# Side-chain changes in a minibinder for a SET domain methyltransferase

Target, a SET domain-containing protein-lysine N-methyltransferase from Alphaproteobacteria: MMTVRAQLKESPIEGIGVFAAEPVKAGQVVWEFNPDFDKEISREFYEAATGRLREYLDRYSYFKPGDDSVLVLEGDEGRYLNHTSKPNTDFSGWPVAVALRDIAVGEEITCDYSTFCPGFELY

Starting binder, 88 residues long: MSLLEALRRVAARARAGEDAEEEAGDARVSIERDERGRPYAVFTLRSDSEELKEELFEAIREVLGVMPLLYRLIRQLVGQRLRVPVPQ

Co-folded model of the target and the binder:
Amino acid sequence: MMTVRAQLKESPIEGIGVFAAEPVKAGQVVWEFNPDFDKEISREFYEAATGRLREYLDRYSYFKPGDDSVLVLEGDEGRYLNHTSKPNTDFSGWPVAVALRDIAVGEEITCDYSTFCPGFELY
Amino acid sequence: MSLLEALRRVAARARAGEDAEEEAGDARVSIERDERGRPYAVFTLRSDSEELKEELFEAIREVLGVMPLLYRLIRQLVGQRLRVPVPQ
């Protein structure tokens, strides 16, 4: 879950993005997986899913880093974090993400999806 | 030809150790290899069409067996390149 205050807004990157609602300092934890709050979904359930359920999971879930038998669907604003190749957060330490630099109020919070889902890249 | 058919052809040639490239309308798919020779499919789109993005996602899912997060990356693809592993 997000560990900083965030606001969902239309993003110039794509669709809805996550924007800082408070100042964030470089090195501050901005996100941490919470097993009592964030949802884990079996891969078997995902692969059997159809219709609107499957569309939603395709858009907002990802395979758990280190365990591709499970998908993660984040319980809050974190599921809307947009990708960029020049992010202001570091998710390579999943299940904990930190700010790479100071993030101002109103600035979009972004990550590089390839740091926790290796093998693909958008460039 | 359909994007699904184009990707099937490219992936089959990649698994045979060959380079390949196909175009299907406003979509292009080609093969790149890393320093160890592992193949990756590289996609570009020339159109911001919702239909084309959905077609691409379904093709990748069917042929390459992809991660769900890739759906969100495909939506940002115009003006960029998307690189996806080709499973052996």
């Amino acid at each position: 879950m997000m560990t900083v205050r965030a606001q969902l807004k239309e993003s110039p990157i794509e669709g809805i993005g996550v924007f800082a609602a408070e100042p964030v300092k470089a090195g501050q934890v901005v996100w941490e997986f919470n097993p009592d709050f964030d949802k884990e979904i079996s891969r078997e359930f995902y692969e059997a899913a159809t219709g609107r359920l499957r569309e939603y999971l395709d858009r907002y879930s990802y395979f758990k880093p280190g365990d591709d038998s499970v998908l993660v669907l984040e319980g809050d604003e974190g599921r809307y974090l947009n990708h960029t190749s020049k992010p202001n957060t570091d998710f390579s330490g999943w299940p904990v993400a930190v700010a790479l630099r100071d993030i101002a109020v109103g600035e979009e919070i972004t990550c590089d999806y390839s740091t926790f889902c290796p093998g693909f890249e958008l460039y | 030809m359909s994007l699904l058919e184009a990707l099937r052809r490219v992936a089959a040639r990649a698994r045979a150790g060959e380079d390949a490239e196909e175009e299907a309308g406003d979509a292009r798919v080609s093969i790149e290899r890393d320093e160890r020779g592992r193949p990756y499919a590289v996609f570009t789109l020339r159109s911001d069409s919702e239909e084309l993005k959905e077609e691409l996602f379904e093709a990748i899912r069917e042929v390459l067996g992809v991660m769900p997060l890739l759906y969100r990356l495909i939506r940002q693809l115009v003006g960029q390149r998307l690189r996806v592993p080709v499973p052996q």

The binder's third helix lies against a partly aromatic target surface that includes Tyr62, Phe63, Tyr113 and Phe120, along with the charged Glu14, Asp58 and Arg59. Its fourth strand and the preceding loop pair, backbone to backbone, with the target's tail at Glu121 and Tyr123.

None of these binders has been made or assayed; all structures and binding effects are computed predictions. Each mutant changes binder residues in the parent, the best design so far, and is compared with it.

## Alanine in place of Tyr40, leucine in place of Arg72

Q: What do these nonpolar changes in strand 3 and helix 3 do?

A: The mutant is predicted to bind more weakly, so the parent stays. Arg72 hydrogen-bonds to target Asn82, Tyr113 and the Tyr80 backbone, whereas leucine only rests against Tyr113. Those lost bonds probably matter, though Tyr40's faint contact with target Gly119 also disappears.

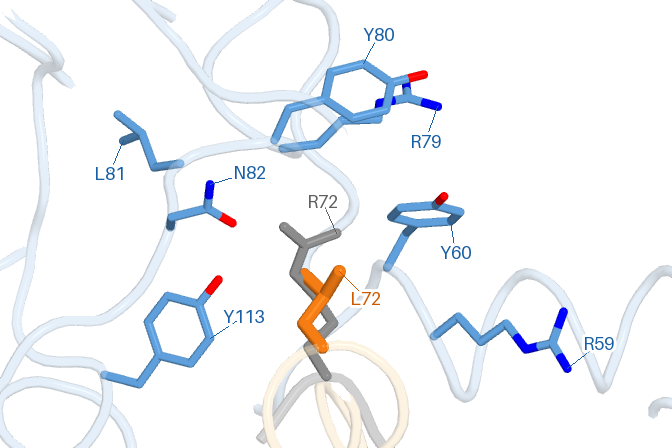
Leucine (orange) in place of Arg72 (gray), with target Tyr80, Asn82 and Tyr113 (blue). The close-ups each come from a single predicted structure, whose polar contacts are dashed; the description keeps to bonds found in a majority of the models.

## Asparagine in place of Met67

Q: Does a polar side chain suit the loop before helix 3?

A: This mutant is predicted to bind more tightly and becomes the parent. Methionine has no lasting target contact, while asparagine lies against target Phe63 and Phe120. The shorter side chain may fit more readily beside these rings.

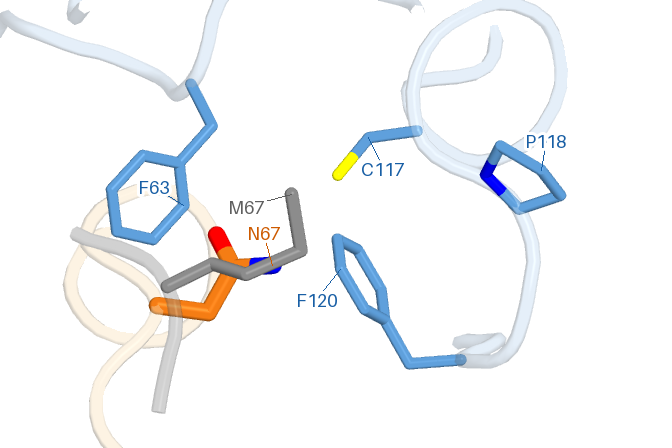
Asparagine in place of Met67, with target Phe63 and Phe120.

## Arginine in place of Tyr71, isoleucine in place of Leu82

Q: How do these changes in helix 3 and strand 4 fare?

A: Predicted binding is far weaker, and both are dropped. Tyr71 lies against target Asp58 and Arg59, hydrogen-bonding to the latter. Arginine finds no stable partner, perhaps repelled by Arg59. Ile82 meets target Leu122, and its effect cannot be separated.

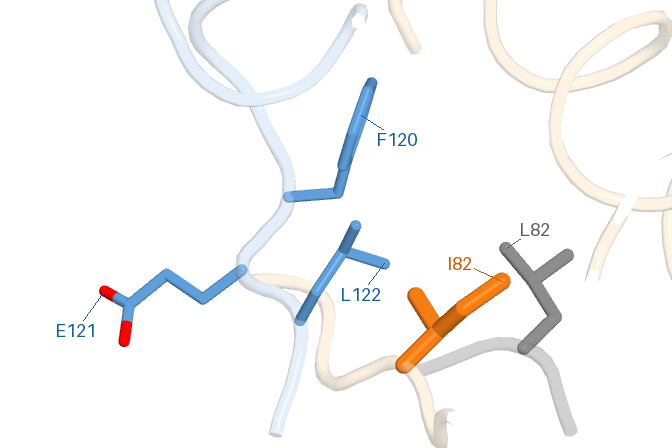
Isoleucine in place of Leu82, with target Glu121 and Leu122.

## Histidine in place of Phe57, phenylalanine in place of Gln76

Q: What comes of new rings in helices 2 and 3?

A: The mutant is expected to bind more weakly and is set aside. His57 still touches target Asp58. Phe76 reaches target Ile13, Glu14, Asn82, His83 and Tyr113, but forfeits glutamine's hydrogen bond to the His83 backbone. Broader contact may not repay covering polar groups with a nonpolar ring.

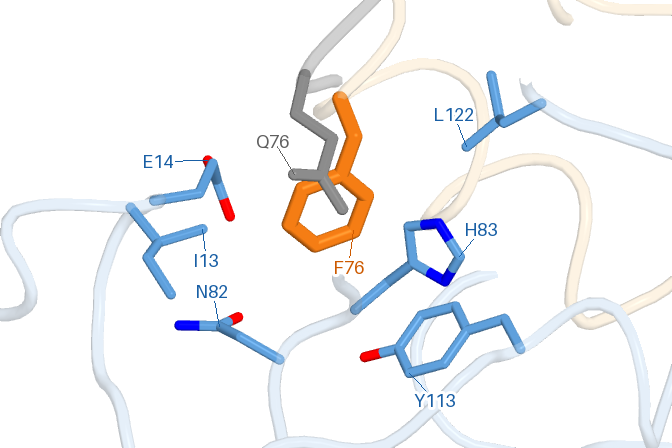
Phenylalanine in place of Gln76, with target Ile13, Glu14 and His83.

## Tryptophan in place of Tyr71

Q: Does a larger aromatic suit this helix 3 position?

A: With tryptophan, the design is predicted to bind more weakly, so tyrosine stays. The new ring still meets target Arg59 but loses the hydrogen bond to it and the contact with Asp58. Tyrosine's shape and hydroxyl appear better matched here.

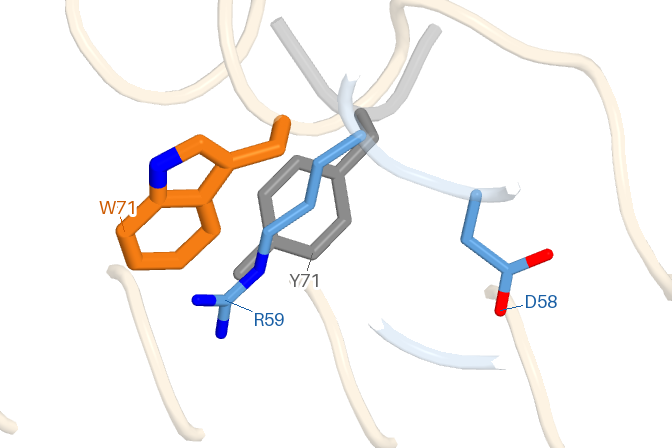
Tryptophan in place of Tyr71, with target Asp58 and Arg59.

## Tyrosine in place of Pro68, isoleucine in place of Arg81

Q: What if the start of helix 3 and the following loop change together?

A: The result is predicted to bind far more weakly and is discarded. Pro68 nestles against target Tyr46, Asp58 and Phe63, while tyrosine retains only Phe63. Ile81 preserves the backbone pairing with target Tyr123, so suspicion falls mainly on losing proline.

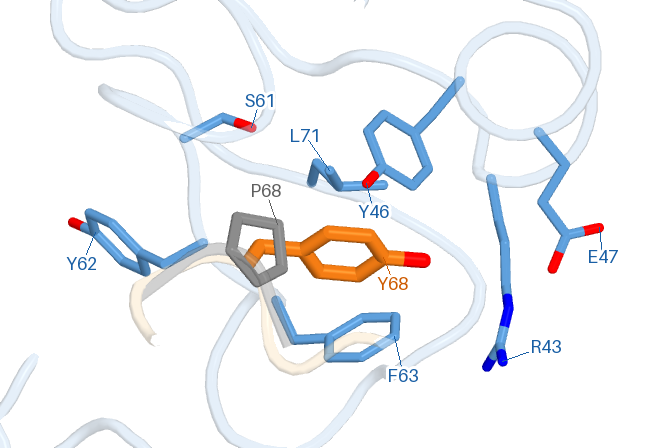
Tyrosine in place of Pro68, with target Tyr46 and Phe63.

## Aspartate in place of Val42, leucine in place of Pro68

Q: How does leucine do there, alongside an acid in strand 3?

A: Far weaker binding is predicted, and the parent stands. Asp42 gains a hydrogen bond to target Tyr123. Leu68 keeps target Tyr46 but trades Asp58 and Phe63 for Tyr62 and Leu71. Neighboring binder residues lose contacts too, suggesting a shifted helix.

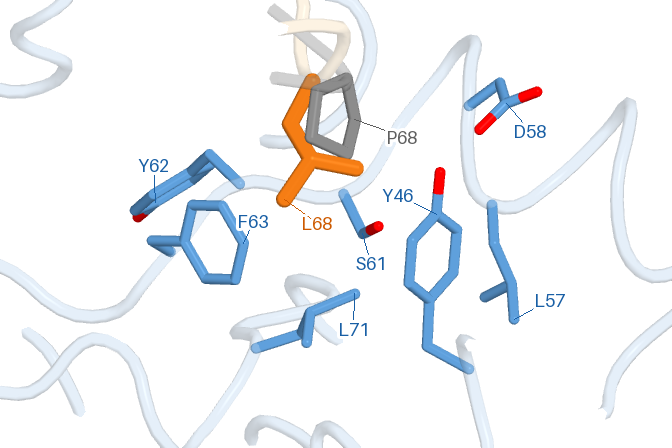
Leucine in place of Pro68, with target Tyr46, Tyr62 and Leu71.

## Arginine in place of Phe57, isoleucine in place of Leu82

Q: What does charge in helix 2 do alongside altered branching in strand 4?

A: This mutant is predicted to bind far more weakly, and neither change is kept. In the parent, Phe57 rests on target Asp58 and Leu82 grazes the target's tail. The mutant cannot be placed reliably, so contacts offer no explanation.

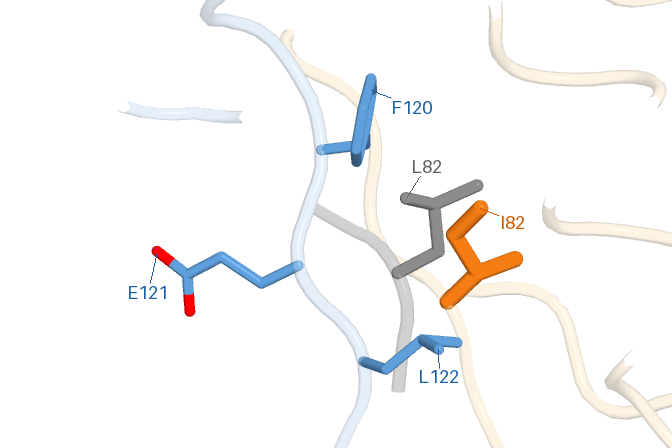
Isoleucine in place of Leu82, with target Phe120, Glu121 and Leu122.

## Isoleucine in place of Arg83, methionine in place of Val84

Q: Does a more hydrophobic strand 4 suit the target?

A: Modelled binding is far weaker, leaving the parent unchanged. Ile83 keeps the backbone bond to target Glu121 but cannot form arginine's salt bridge. Met84 settles on target Phe120 while binder Asn67 and Leu69 lose it. Either disturbance could contribute.

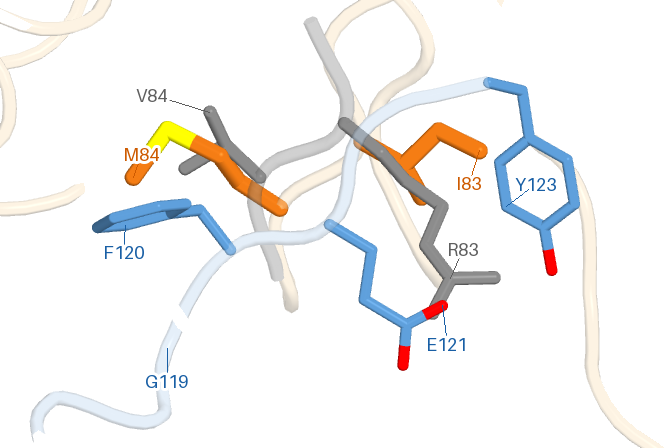
Isoleucine and methionine in place of Arg83 and Val84, with target Phe120 and Glu121.

## Leucine in place of Arg61, tryptophan in place of Tyr71

Q: How does that tryptophan fare with less charge on helix 2?

A: The pair is predicted to bind more weakly and is dropped. Leu61 removes a possible repulsion from target Arg54, but turns a salt bridge with Asp58 into simple contact. Trp71 again lacks the hydrogen bond to target Arg59, so leucine's own effect is unclear.

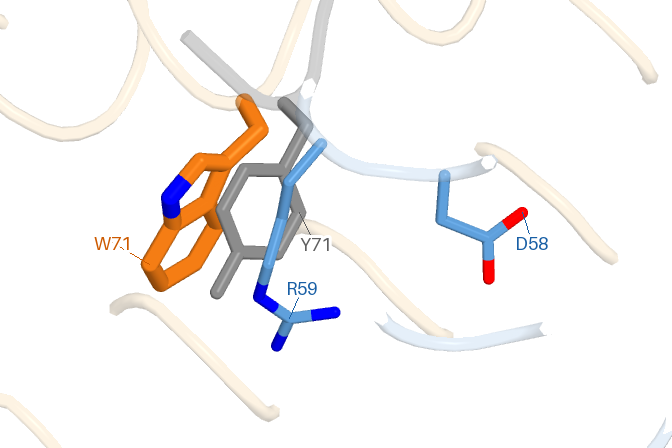
Tryptophan in place of Tyr71, with target Asp58 and Arg59.

## Histidine in place of Arg72, valine in place of Arg81

Q: What follows from replacing arginines in helix 3 and the next loop?

A: The mutant is expected to bind far more weakly, so both arginines stay. His72 bonds to the target's Arg59 backbone but gives up the hydrogen bonds to Tyr80, Asn82 and Tyr113, plausibly for lack of reach. Val81 keeps the pairing with target Tyr123.

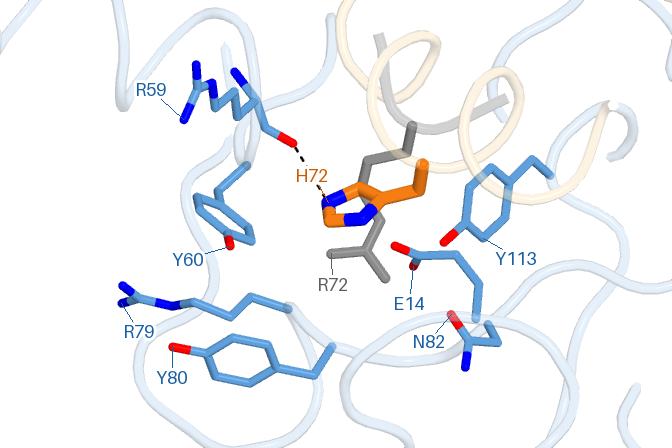
Histidine in place of Arg72, with target Arg59, Tyr80, Asn82 and Tyr113.

## Glutamine in place of Leu69, tryptophan in place of Arg83

Q: What about an amide in helix 3 and a ring in strand 4?

A: Computed binding is far weaker, and both are discarded. Gln69 keeps target Tyr62 and Tyr113 but loses Phe116, Cys117 and Phe120, a nonpolar patch that probably suits an amide poorly. Trp83 also sacrifices the salt bridge to target Glu121.

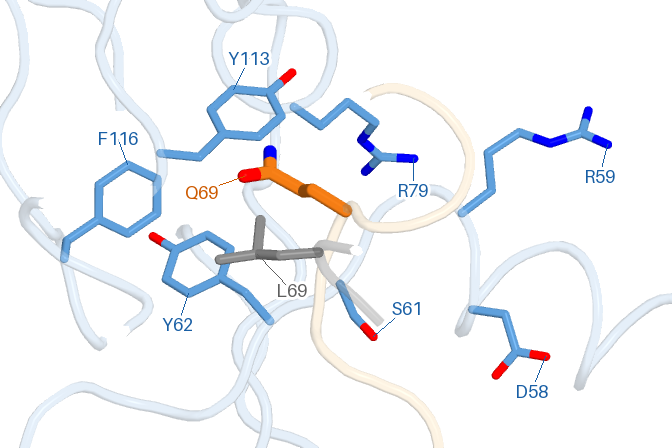
Glutamine in place of Leu69, with target Tyr62, Tyr113 and Phe116.

## Proline in place of Val66, threonine in place of Pro85

Q: What happens when a loop gains a proline and strand 4 loses one?

A: The mutant is predicted to bind more tightly, and both changes carry forward. Pro66 touches target Phe63, where valine touches Tyr46. Thr85 gives up target Phe120 but hydrogen-bonds to the Gly119 backbone. Unlike proline, threonine has a backbone NH, so extended strand pairing is a plausible contributor.

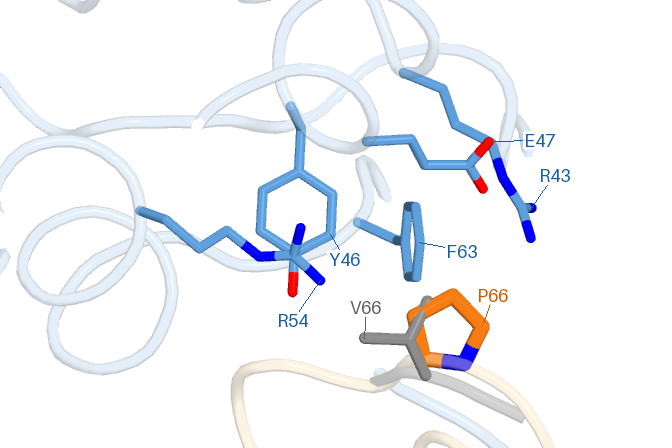
Proline in place of Val66, with target Tyr46 and Phe63.

## Lysine in place of Gln80

Q: Does a positive charge suit the loop before strand 4?

A: Tighter binding is predicted, making this the parent. Lysine keeps glutamine's contact with target Leu122 and adds Tyr123, perhaps through its long hydrocarbon stem. The gain comes although binder Arg75 loses its salt bridge to target Glu14.

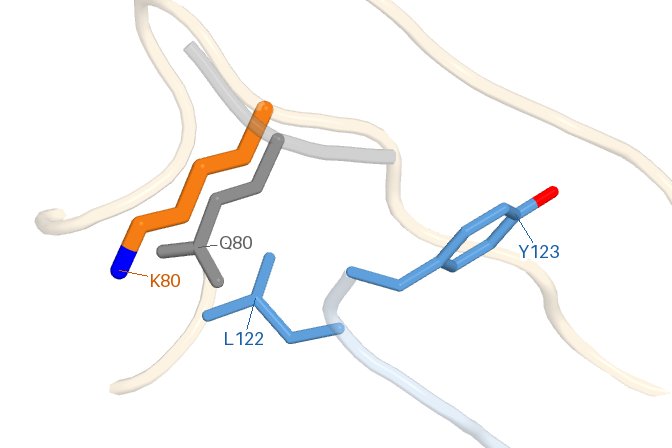
Lysine in place of Gln80, with target Leu122 and Tyr123.

## Alanine in place of Leu69, leucine in place of Thr85

Q: What does less bulk in helix 3 and more in strand 4 do?

A: This design is predicted to bind more tightly and becomes the parent. Ala69 keeps target Cys117 and Phe120 but loses Tyr62, Tyr113 and Phe116. Leu85 retains backbone pairing with target Gly119, without threonine's side-chain bond. These losses do not explain the gain, though the helix may settle differently, since binder Arg72 now bonds to the target's Glu14 backbone.

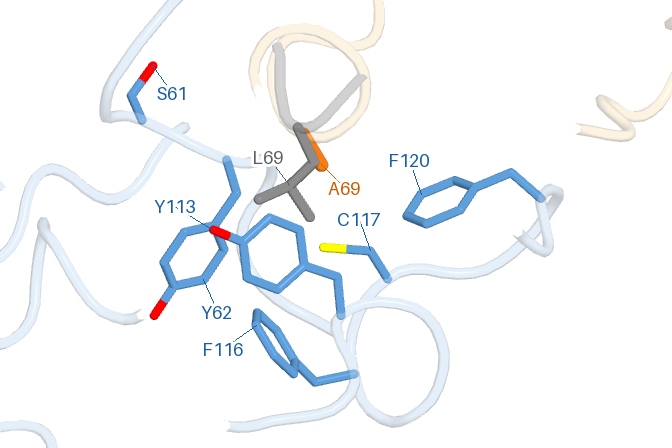
Alanine in place of Leu69, with target Tyr62, Cys117 and Phe120.

## Isoleucine in place of both Pro66 and Lys80

Q: How do branched side chains fare in the loops flanking helix 3?

A: The mutant is predicted to bind far more weakly and is dropped. Ile66 presses on target Tyr46, Glu47 and Phe63, which proline only grazes, and Ile80 keeps target Leu122. The cost may be indirect: binder Asn67 loses target Phe120, and Arg72 its bond to the target's Glu14 backbone.

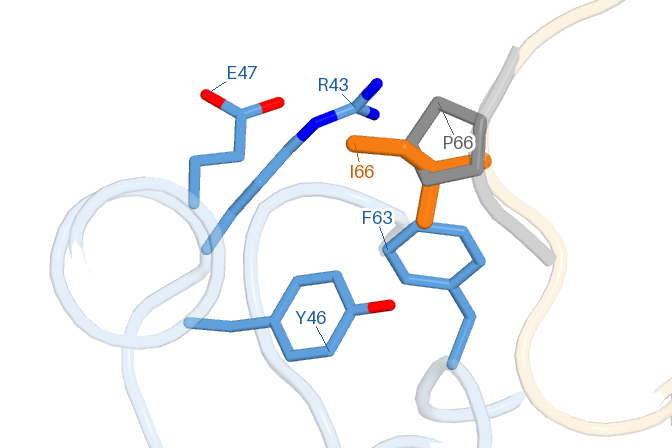
Isoleucine in place of Pro66, with target Tyr46, Glu47 and Phe63.

## Methionine in place of Leu82

Q: Does a more flexible side chain suit strand 4?

A: Predicted binding is weaker, so leucine remains. It sits against target Leu122, whereas methionine merely brushes Glu121, Leu122 and Tyr123. Leucine's shape may support the paired strands better.

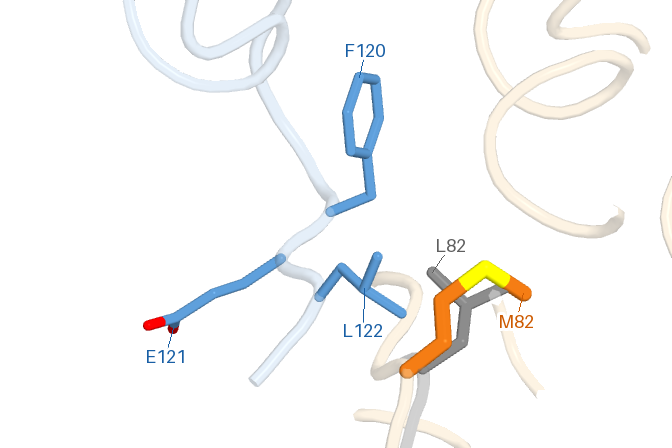
Methionine in place of Leu82, with target Glu121 and Leu122.

## Phenylalanine in place of Pro68

Q: What does an aromatic ring alone do at the start of helix 3?

A: The mutant is expected to bind far more weakly, and proline stays. Phenylalanine adds target Tyr62 and Leu71 but loses Asp58, as tyrosine and leucine do here. Proline's compact, helix-starting ring seems to matter more than extra contact.

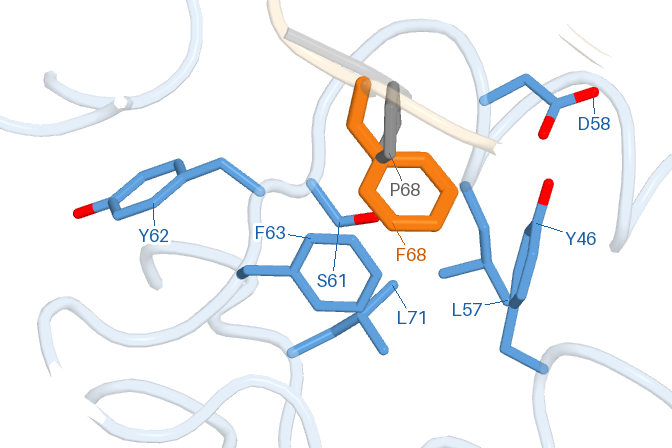
Phenylalanine in place of Pro68, with target Asp58, Tyr62 and Leu71.

## Isoleucine in place of Pro66

Q: How does this loop change fare alone?

A: It is predicted to bind more weakly, and the parent stands. Both side chains only skim the target, but binder Ala69 loses target Cys117, and Arg72 again loses the target's Glu14 backbone. Proline may help by shaping the loop.

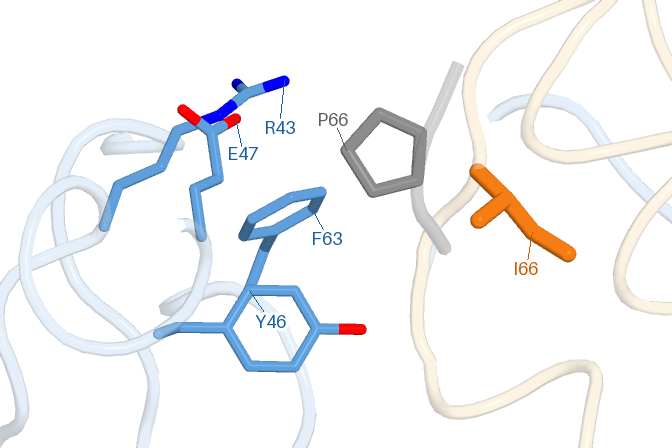
Isoleucine in place of Pro66, with target Arg43, Tyr46 and Phe63.

## What this target wants from a binder

The best design overall: MSLLEALRRVAARARAGEDAEEEAGDARVSIERDERGRPYAVFTLRSDSEELKEELFEAIREVLGPNPALYRLIRQLVGKRLRVLVPQ

It carries Pro66, Asn67, Ala69, Lys80 and Leu85, and is predicted to bind far more tightly than the starting binder, with a confidently modelled interface.

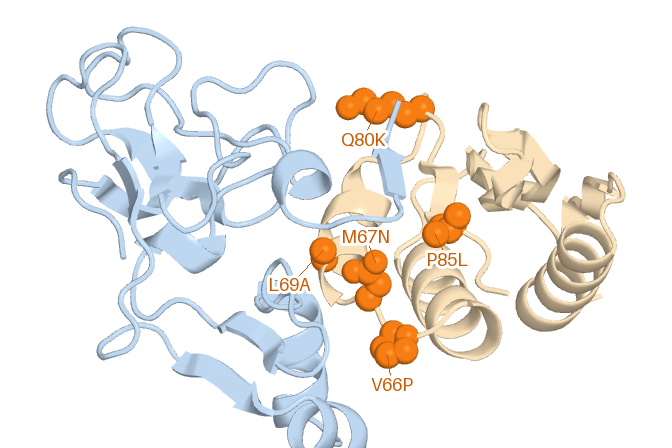
The final complex, with the target pale blue, the binder pale orange and changed side chains as orange spheres.

The predictions favor a helix that begins with compact Pro68 against target Tyr46, Asp58 and Phe63, preceded by rigid Pro66 and small, polar Asn67. They favor Tyr71 beside target Asp58 and Arg59, a long hydrogen-bond donor at Arg72, and probably an amide at Gln76. Nonpolar Ala69, Leu70 and Leu73 cover target Phe120, although alanine's benefit is seen only together with Leu85.

Along the target's tail, they favor backbone pairing through binder positions 81, 83 and 85, with Lys80 and Leu82 against target Leu122 and positive Arg83 opposite target Glu121. They argue against bulk at binder position 68, isoleucine at 66, tryptophan at 71 and methionine at 82. Less certainly, because those changes come in pairs, they disfavor a polar residue at 69 and trading the polar bonds of Arg72, Gln76 or Arg83 for nonpolar contact.